The target is a Pbp/gobp family protein from Phlebotominae.

Target sequence: MKSLVFLILFVTLSWASDIEDCAKETKLSDEELARFQKDDLTSEDPTAHCFVKCLLAKKNFFDDAGLPKKEVIAPYLRGLNPDKDVKEIMADCLKLIAEDGSGSCLTTYMRYKCSIQKGLVVLS

Starting minibinder: SELERELRELSRLMMELMRLIEQFQRAQEIEERLEQQPENPEESERRQRRLRRIRRTMRRLIKAIIRVQLQILRVRRKIRRILENQ

Predicted starting complex, target first:
């Protein structure tokens, strides 16, 4: 019984996913994790902005300079959103650039929020 | 105990995640078959309605999967805190 409990705990506690890896990397708080779970994209916390960028980086969306790779992003979004005008939505949302630059976490968060508000499924 | 309750919740969530992934995989198979069917005028509208329906289902499943993954993380954090306080 104790051995089985420890094995279950070890396996469940050691299982890593992109979500867990990114939450650890950014030190995302429980409050911000709950906010993201509810699709509440109103966070001003930089850790939440970078959490979103980390998740998207796992999809290979960024080049070495941290800028979006449209040739990767567009087919991915078209596959998830075959009934949406992905080209137009991307054009609109990529225009958003925060004051700290096009490669910043905040810029990515704003673009993600824009995409969600326009009805795209972005994460899978 | 509190730990036992959280472990049962974690187990439930992991089983739910697996069920959702299986449902998504089955939906992908249906979409692929519908995309491969020969298109003719009389069947094209019915095929497109079925494609729209299965794609809505797939999008709902993706959102559900992400929500469950986030909840699993929240429960794992609770478990870790309980273990660290012992």
């Amino acid at each position: 019984m104790k051995s089985l409990v420890f094995l279950i705990l070890f396996v469940t506690l050691s299982w890593a996913s992109d979500i867990e890896d990114c939450a650890k990397e950014t030190k995302l708080s429980d409050e911000e994790l709950a906010r993201f779970q509810k699709d509440d994209l109103t966070s001003e916390d930089p850790t939440a902005h970078c959490f979103v960028k980390c998740l998207l980086a796992k999809k290979n969306f960024f080049d070495d300079a941290g800028l979006p790779k449209k040739e990767v992003i567009a087919p991915y979004l078209r596959g998830l959103n075959p009934d949406k005008d992905v080209k137009e939505i991307m054009a609109d949302c990529l225009k958003l650039i925060a004051e700290d630059g096009s490669g910043s976490c905040l810029t990515t968060y704003m673009r993600y929020k824009c995409s969600i508000q326009k009805g795209l499924v972005v994460l899978s | 105990s509190e730990l036992e309750r959280e472990l049962r919740e974690l187990s439930r969530l992991m089983m739910e995640l697996m069920r959702l992934i299986e449902q998504f995989q089955r939906a992908q198979e249906i979409e692929e078959r519908l995309e491969q069917q020969p298109e003719n005028p009389e069947e094209s509208e019915r095929r497109q309605r079925r494609l729209r329906r299965i794609r809505r289902t797939m999008r709902r499943l993706i959102k559900a999967i992400i929500r469950v993954q986030l909840q699993i993380l929240r429960v794992r954090r609770k478990i870790r805190r309980i273990l660290e306080n012992q």

All structures and binding effects here are computed, not measured, and could be mistaken.

## Ile66 and Arg67

Once glutamate in place of Ile66 and threonine in place of Arg67 are introduced into the binder, the predicted interaction weakens sharply. Ile66 rests against the target's Leu123, and Arg67 makes a backbone hydrogen bond to its Gln37. The mutant has no reliable pose. A charge beside leucine may be costly, but either substitution could be responsible.

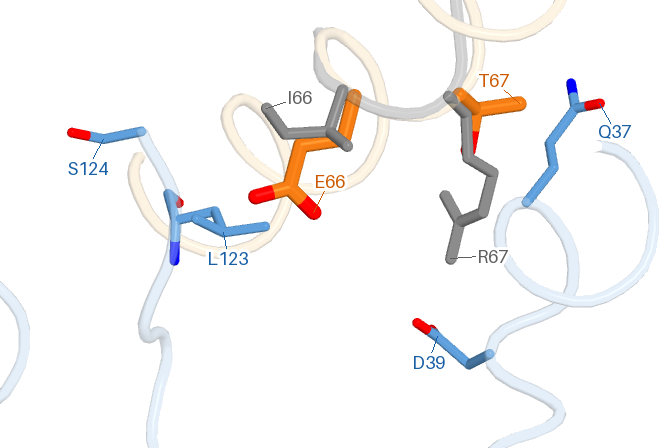
Glutamate 66 and threonine 67, overlaid on the earlier pose near Gln37 and Leu123, with old side chains gray, new ones orange and target residues blue. The close-ups each come from a single predicted structure, whose polar contacts are dashed; the text counts only contacts that most of the models share.

## Ile62 and Arg67

Modelling valine in place of both Ile62 and Arg67 suggests far poorer binding. Ile62 originally touches the target's Ser124, but this mutant cannot be placed with confidence. Valine is shorter and less comfortable in a helix, which might matter at either position.

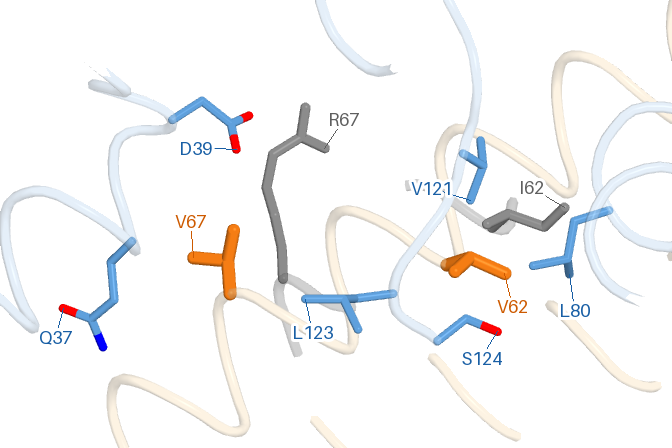
Valines 62 and 67 near the target's Gln37, Asp39 and Ser124.

## Leu7 and Arg59

What tryptophan in place of Leu7 and histidine in place of Arg59 do together is greatly reduce predicted binding. Leu7, on the binder's first helix, has no lasting target contact, while Arg59, on the second, leans on the target's Val121. With the new pose uncertain, the cause stays open.

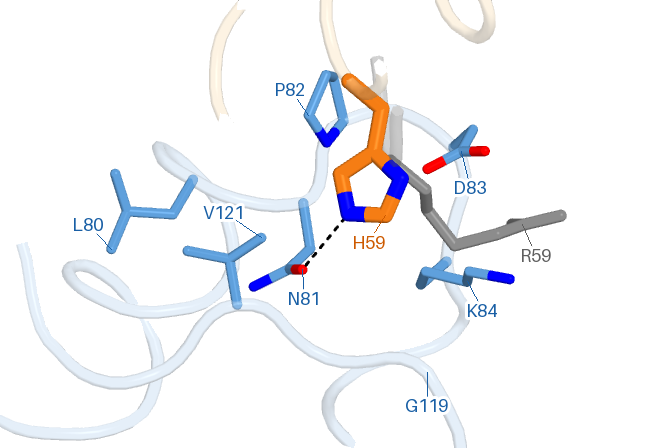
Histidine 59 near the target's Asp83 and Val121.

## Arg67

When lysine in place of Arg67 is modelled, the complex is stabilized. The backbone hydrogen bond to the target's Gln37 survives, and a salt bridge to its Asp39 appears. Both side chains are positive, so lysine probably just positions its charge better. This mutant becomes the current lead.

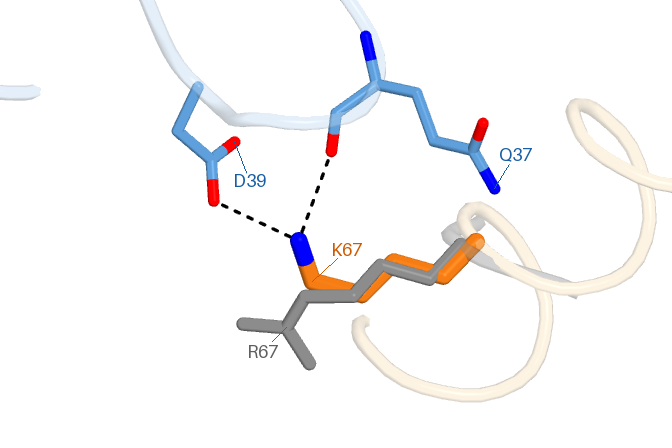
Lysine 67 with the target's Gln37 and Asp39.

## Leu70

Were the lead to take on isoleucine in place of Leu70, the expected result would be improved binding. Isoleucine keeps leucine's contacts with the target's Ile19, Phe36 and Gln37 and adds Leu33, which the binder's Arg77 stops touching. Its branching may fit this mostly nonpolar patch better. The substitution is kept.

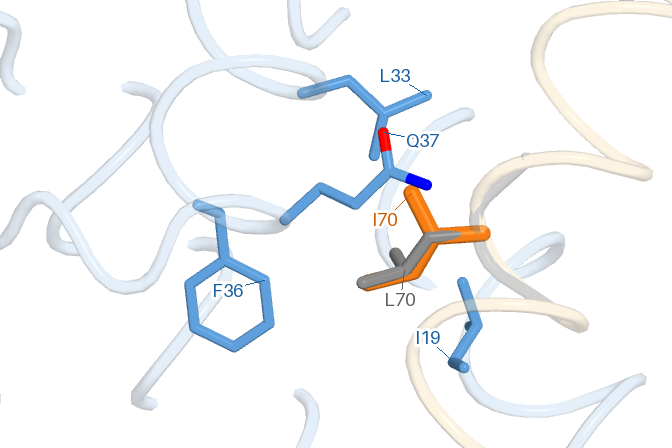
Isoleucine 70 among the target's Ile19, Leu33, Phe36 and Gln37, with the old binder overlaid on the new pose.

## Arg74

The binder with leucine in place of Arg74 is predicted to bind more avidly than the current lead. Arginine lies against the target's Leu33 and Ala34 and hydrogen-bonds to Gln37, whereas leucine touches Asp30 and Leu33. A nonpolar partner for Leu33 seems to be worth more than the lost hydrogen bond. Leu74 carries forward.

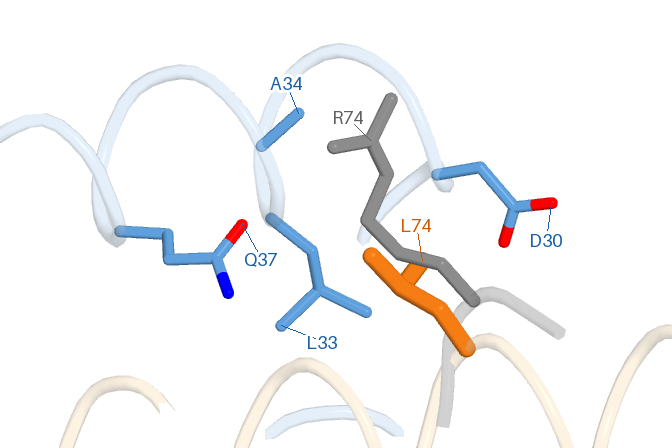
Leucine 74 near the target's Asp30, Leu33, Ala34 and Gln37.

## Arg59

Once lysine in place of Arg59 is introduced, the computed interaction persists essentially unaltered. Lysine still touches the target's Val121 and adds a salt bridge to Asp83, but an exposed ion pair competes with water and may contribute little. The lead keeps arginine.

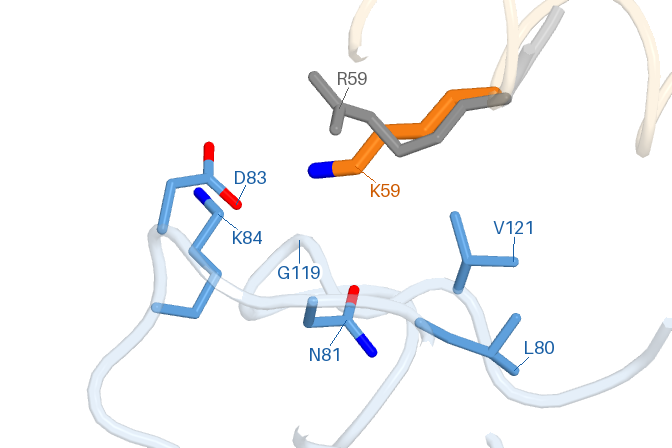
Lysine 59 near the target's Asp83 and Val121.

## Ile66 and Gln69

Modelling phenylalanine in place of Ile66 with isoleucine in place of Gln69 suggests better binding. Position 66 extends its reach from the target's Leu123 to Trp15, Ile19 and Phe36 as well. Position 69 gives up a hydrogen bond to Trp15's backbone and nestles against Trp15, Ala16 and Ile19.

The binder's first helix also gains contacts, Met18 with the target's Leu9 and Ile21 with its Ile8 and Thr12. Meanwhile Lys67 loses its hydrogen bond to Gln37, and Ile70 lets go of Ile19 and Phe36. Broader hydrophobic burial plausibly outweighs these losses, though neither substitution can be credited alone. Both join the lead.

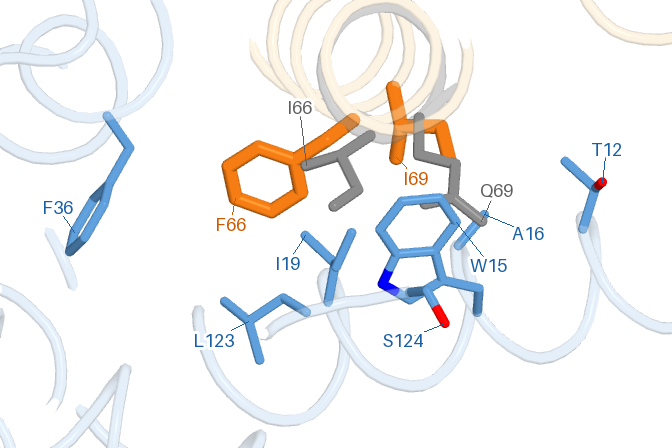
Phenylalanine 66 and isoleucine 69 with the target's Trp15, Ile19, Phe36 and Leu123.

## Ile62

What tyrosine in place of Ile62 does is reduce predicted binding. Isoleucine now sits against the target's Trp15 and Val121. Tyrosine adds Leu80, Leu123 and a hydrogen bond to Tyr76, but the binder's Phe66 loses touch with the target's Phe36. The bulky ring may disturb its neighbor's fit, so Ile62 stays.

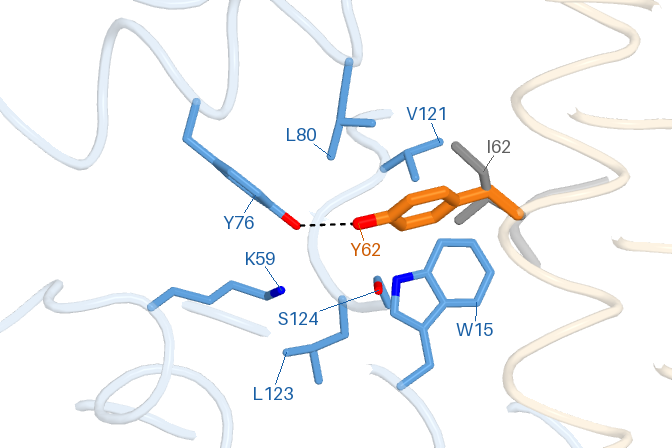
Tyrosine 62 among the target's Trp15, Tyr76, Leu80, Val121 and Leu123.

## Arg77

When glutamine in place of Arg77 is modelled, the complex is destabilized. In the current lead, arginine hydrogen-bonds to the backbone of the target's Leu28, pairs with Asp30 and again lies against Leu33. Shorter, neutral glutamine only grazes Asp30, and nearby packing shifts. Both reach and charge appear to matter, and arginine remains.

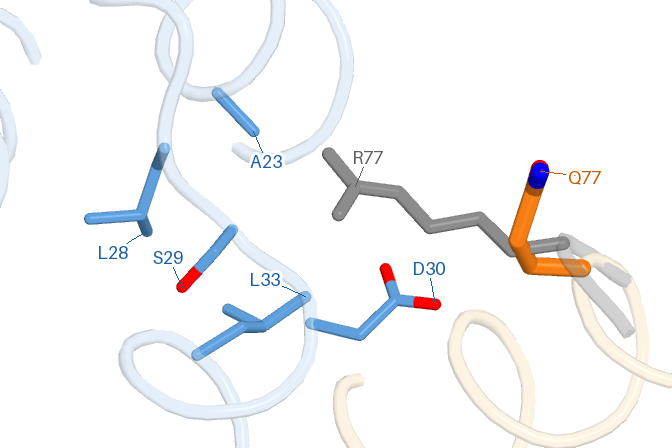
Glutamine 77 near the target's Leu28, Asp30 and Leu33.

## Lys67 and Arg76

Were the lead to take on histidine in place of Lys67 and tyrosine in place of Arg76, the predicted result would be a large loss of binding. Histidine makes hydrogen bonds with the target's Gln37 and Asp39 but lacks lysine's salt bridge to Asp39. Tyrosine forfeits arginine's bridge to Glu20 and finds no stable partner. Losing two ion pairs is a likely cause, though packing also rearranges, with the binder's Phe66 leaving the target's Trp15. Neither substitution is kept.

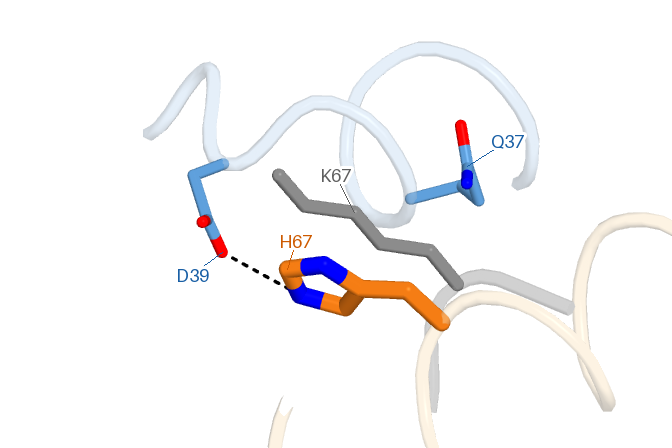
Histidine 67 with the target's Gln37 and Asp39.

## Gln28

The binder with histidine in place of Gln28 is expected to bind about as avidly as the current lead. Glutamine only brushes the target's Ile8, while histidine rests on Leu4. This first-helix position seems peripheral, and glutamine stays.

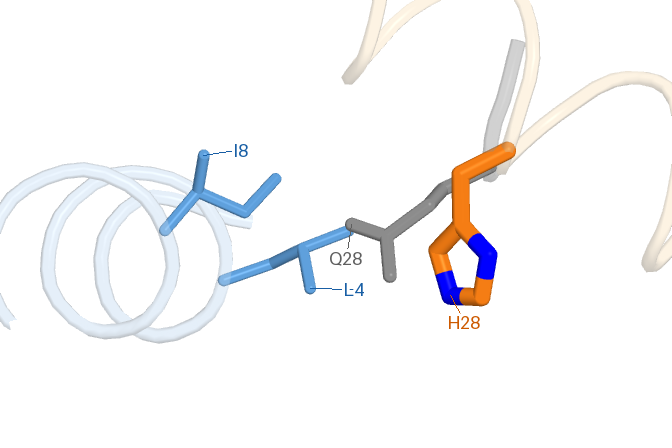
Histidine 28 near the target's Leu4 and Ile8.

## Leu73

Once lysine in place of Leu73 is introduced, the modelled interaction weakens dramatically. Leucine sits against the target's Glu20 and Leu33, and the mutant yields no trustworthy pose. Despite the nearby glutamate, this spot probably needs a nonpolar side chain. The lead is unchanged.

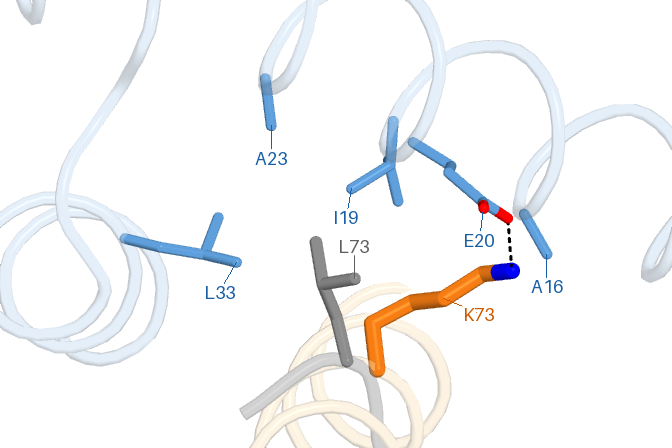
Lysine 73 near the target's Glu20 and Leu33.

## Glu32

Modelling aspartate in place of Glu32 suggests roughly unchanged binding. Neither version of this first-helix residue holds a contact with the target, and the charge is the same. The lead retains glutamate.

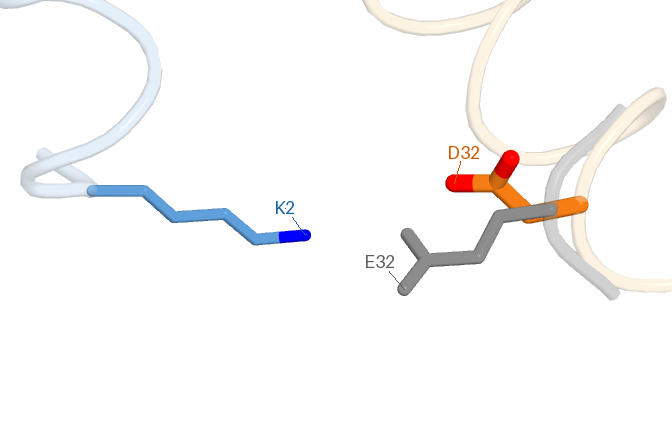
Aspartate 32 with the target's Lys2.

## Arg55 and Arg59

What lysine in place of both Arg55 and Arg59 does is lower predicted binding. Position 55 still touches the target's Pro82. Position 59 keeps Val121 and a bridge to Asp83, which arginine also makes by now, while gaining a hydrogen bond to Asn81 and escaping the like charge of Lys84. The binder's Gln25 loses the target's Leu4, but the contacts offer no clear explanation. Both arginines stay.

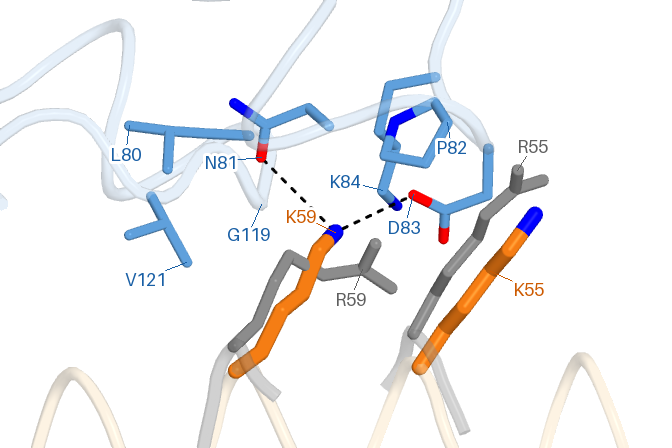
Lysines 55 and 59 near the target's Asn81, Pro82, Asp83 and Val121.

## Leu73 and Leu74

When histidine in place of Leu73 and lysine in place of Leu74 are modelled, the complex is severely destabilized. Both leucines cover the target's Leu33, and without them no dependable pose emerges. Putting polar groups over this hydrophobic spot is a plausible cause, though their shares cannot be separated. The leucines remain.

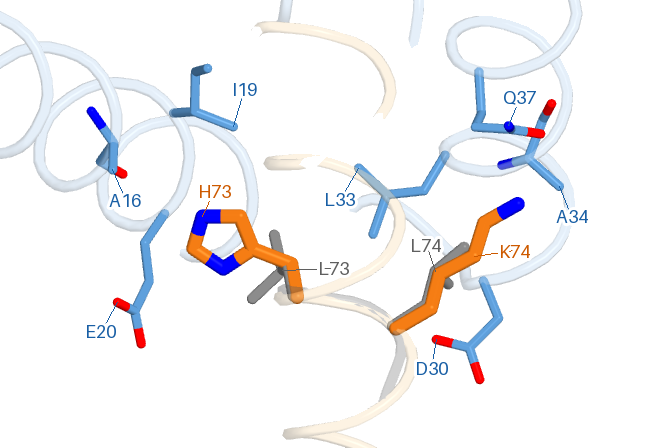
Histidine 73 and lysine 74, overlaid on the earlier pose near the target's Glu20, Asp30 and Leu33.

## What the predictions favor

The best design carries Phe66, Lys67, Ile69, Ile70 and Leu74. It has a confidently modelled interface and is predicted to bind far better than the starting binder.

Final sequence: SELERELRELSRLMMELMRLIEQFQRAQEIEERLEQQPENPEESERRQRRLRRIRRTMRRLIKAIFKVIIQILLVRRKIRRILENQ

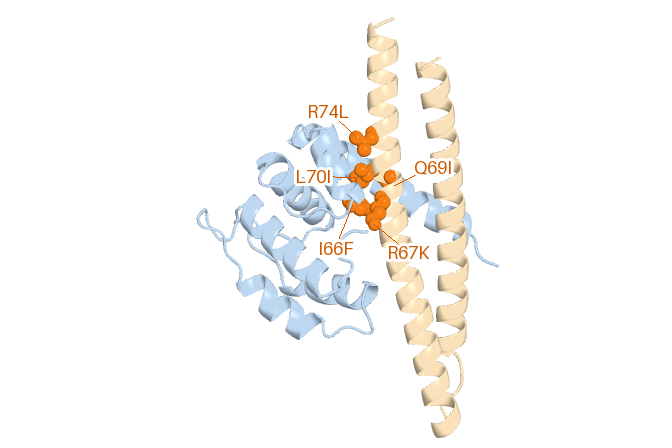
The final complex, with the target pale blue, the binder pale orange and the substituted side chains as orange spheres.

The predictions favor a hydrophobic stripe along the binder's second helix. Ile62, Phe66 and Ile69 gather around the target's Trp15, with the latter two also reaching Ile19, while Ile70, Leu73 and Leu74 cover its Leu33. The first helix adds contacts from Leu17, Met18, Ile21 and Gln25 along the target's N-terminal helix.

Around that stripe, the models favor long, positive side chains facing the target's acids: Lys67 for Asp39, Arg76 for Glu20, and Arg77 and Arg81 for Asp30. They argue against lysine at binder position 73, tyrosine's bulk at 62 and a shorter, neutral residue at 77. Paired substitutions also suggest caution about charge at 66, giving up the salt bridges at 67 and 76, and replacing Arg55 and Arg59 together. Extra contacts alone do not guarantee better predicted binding.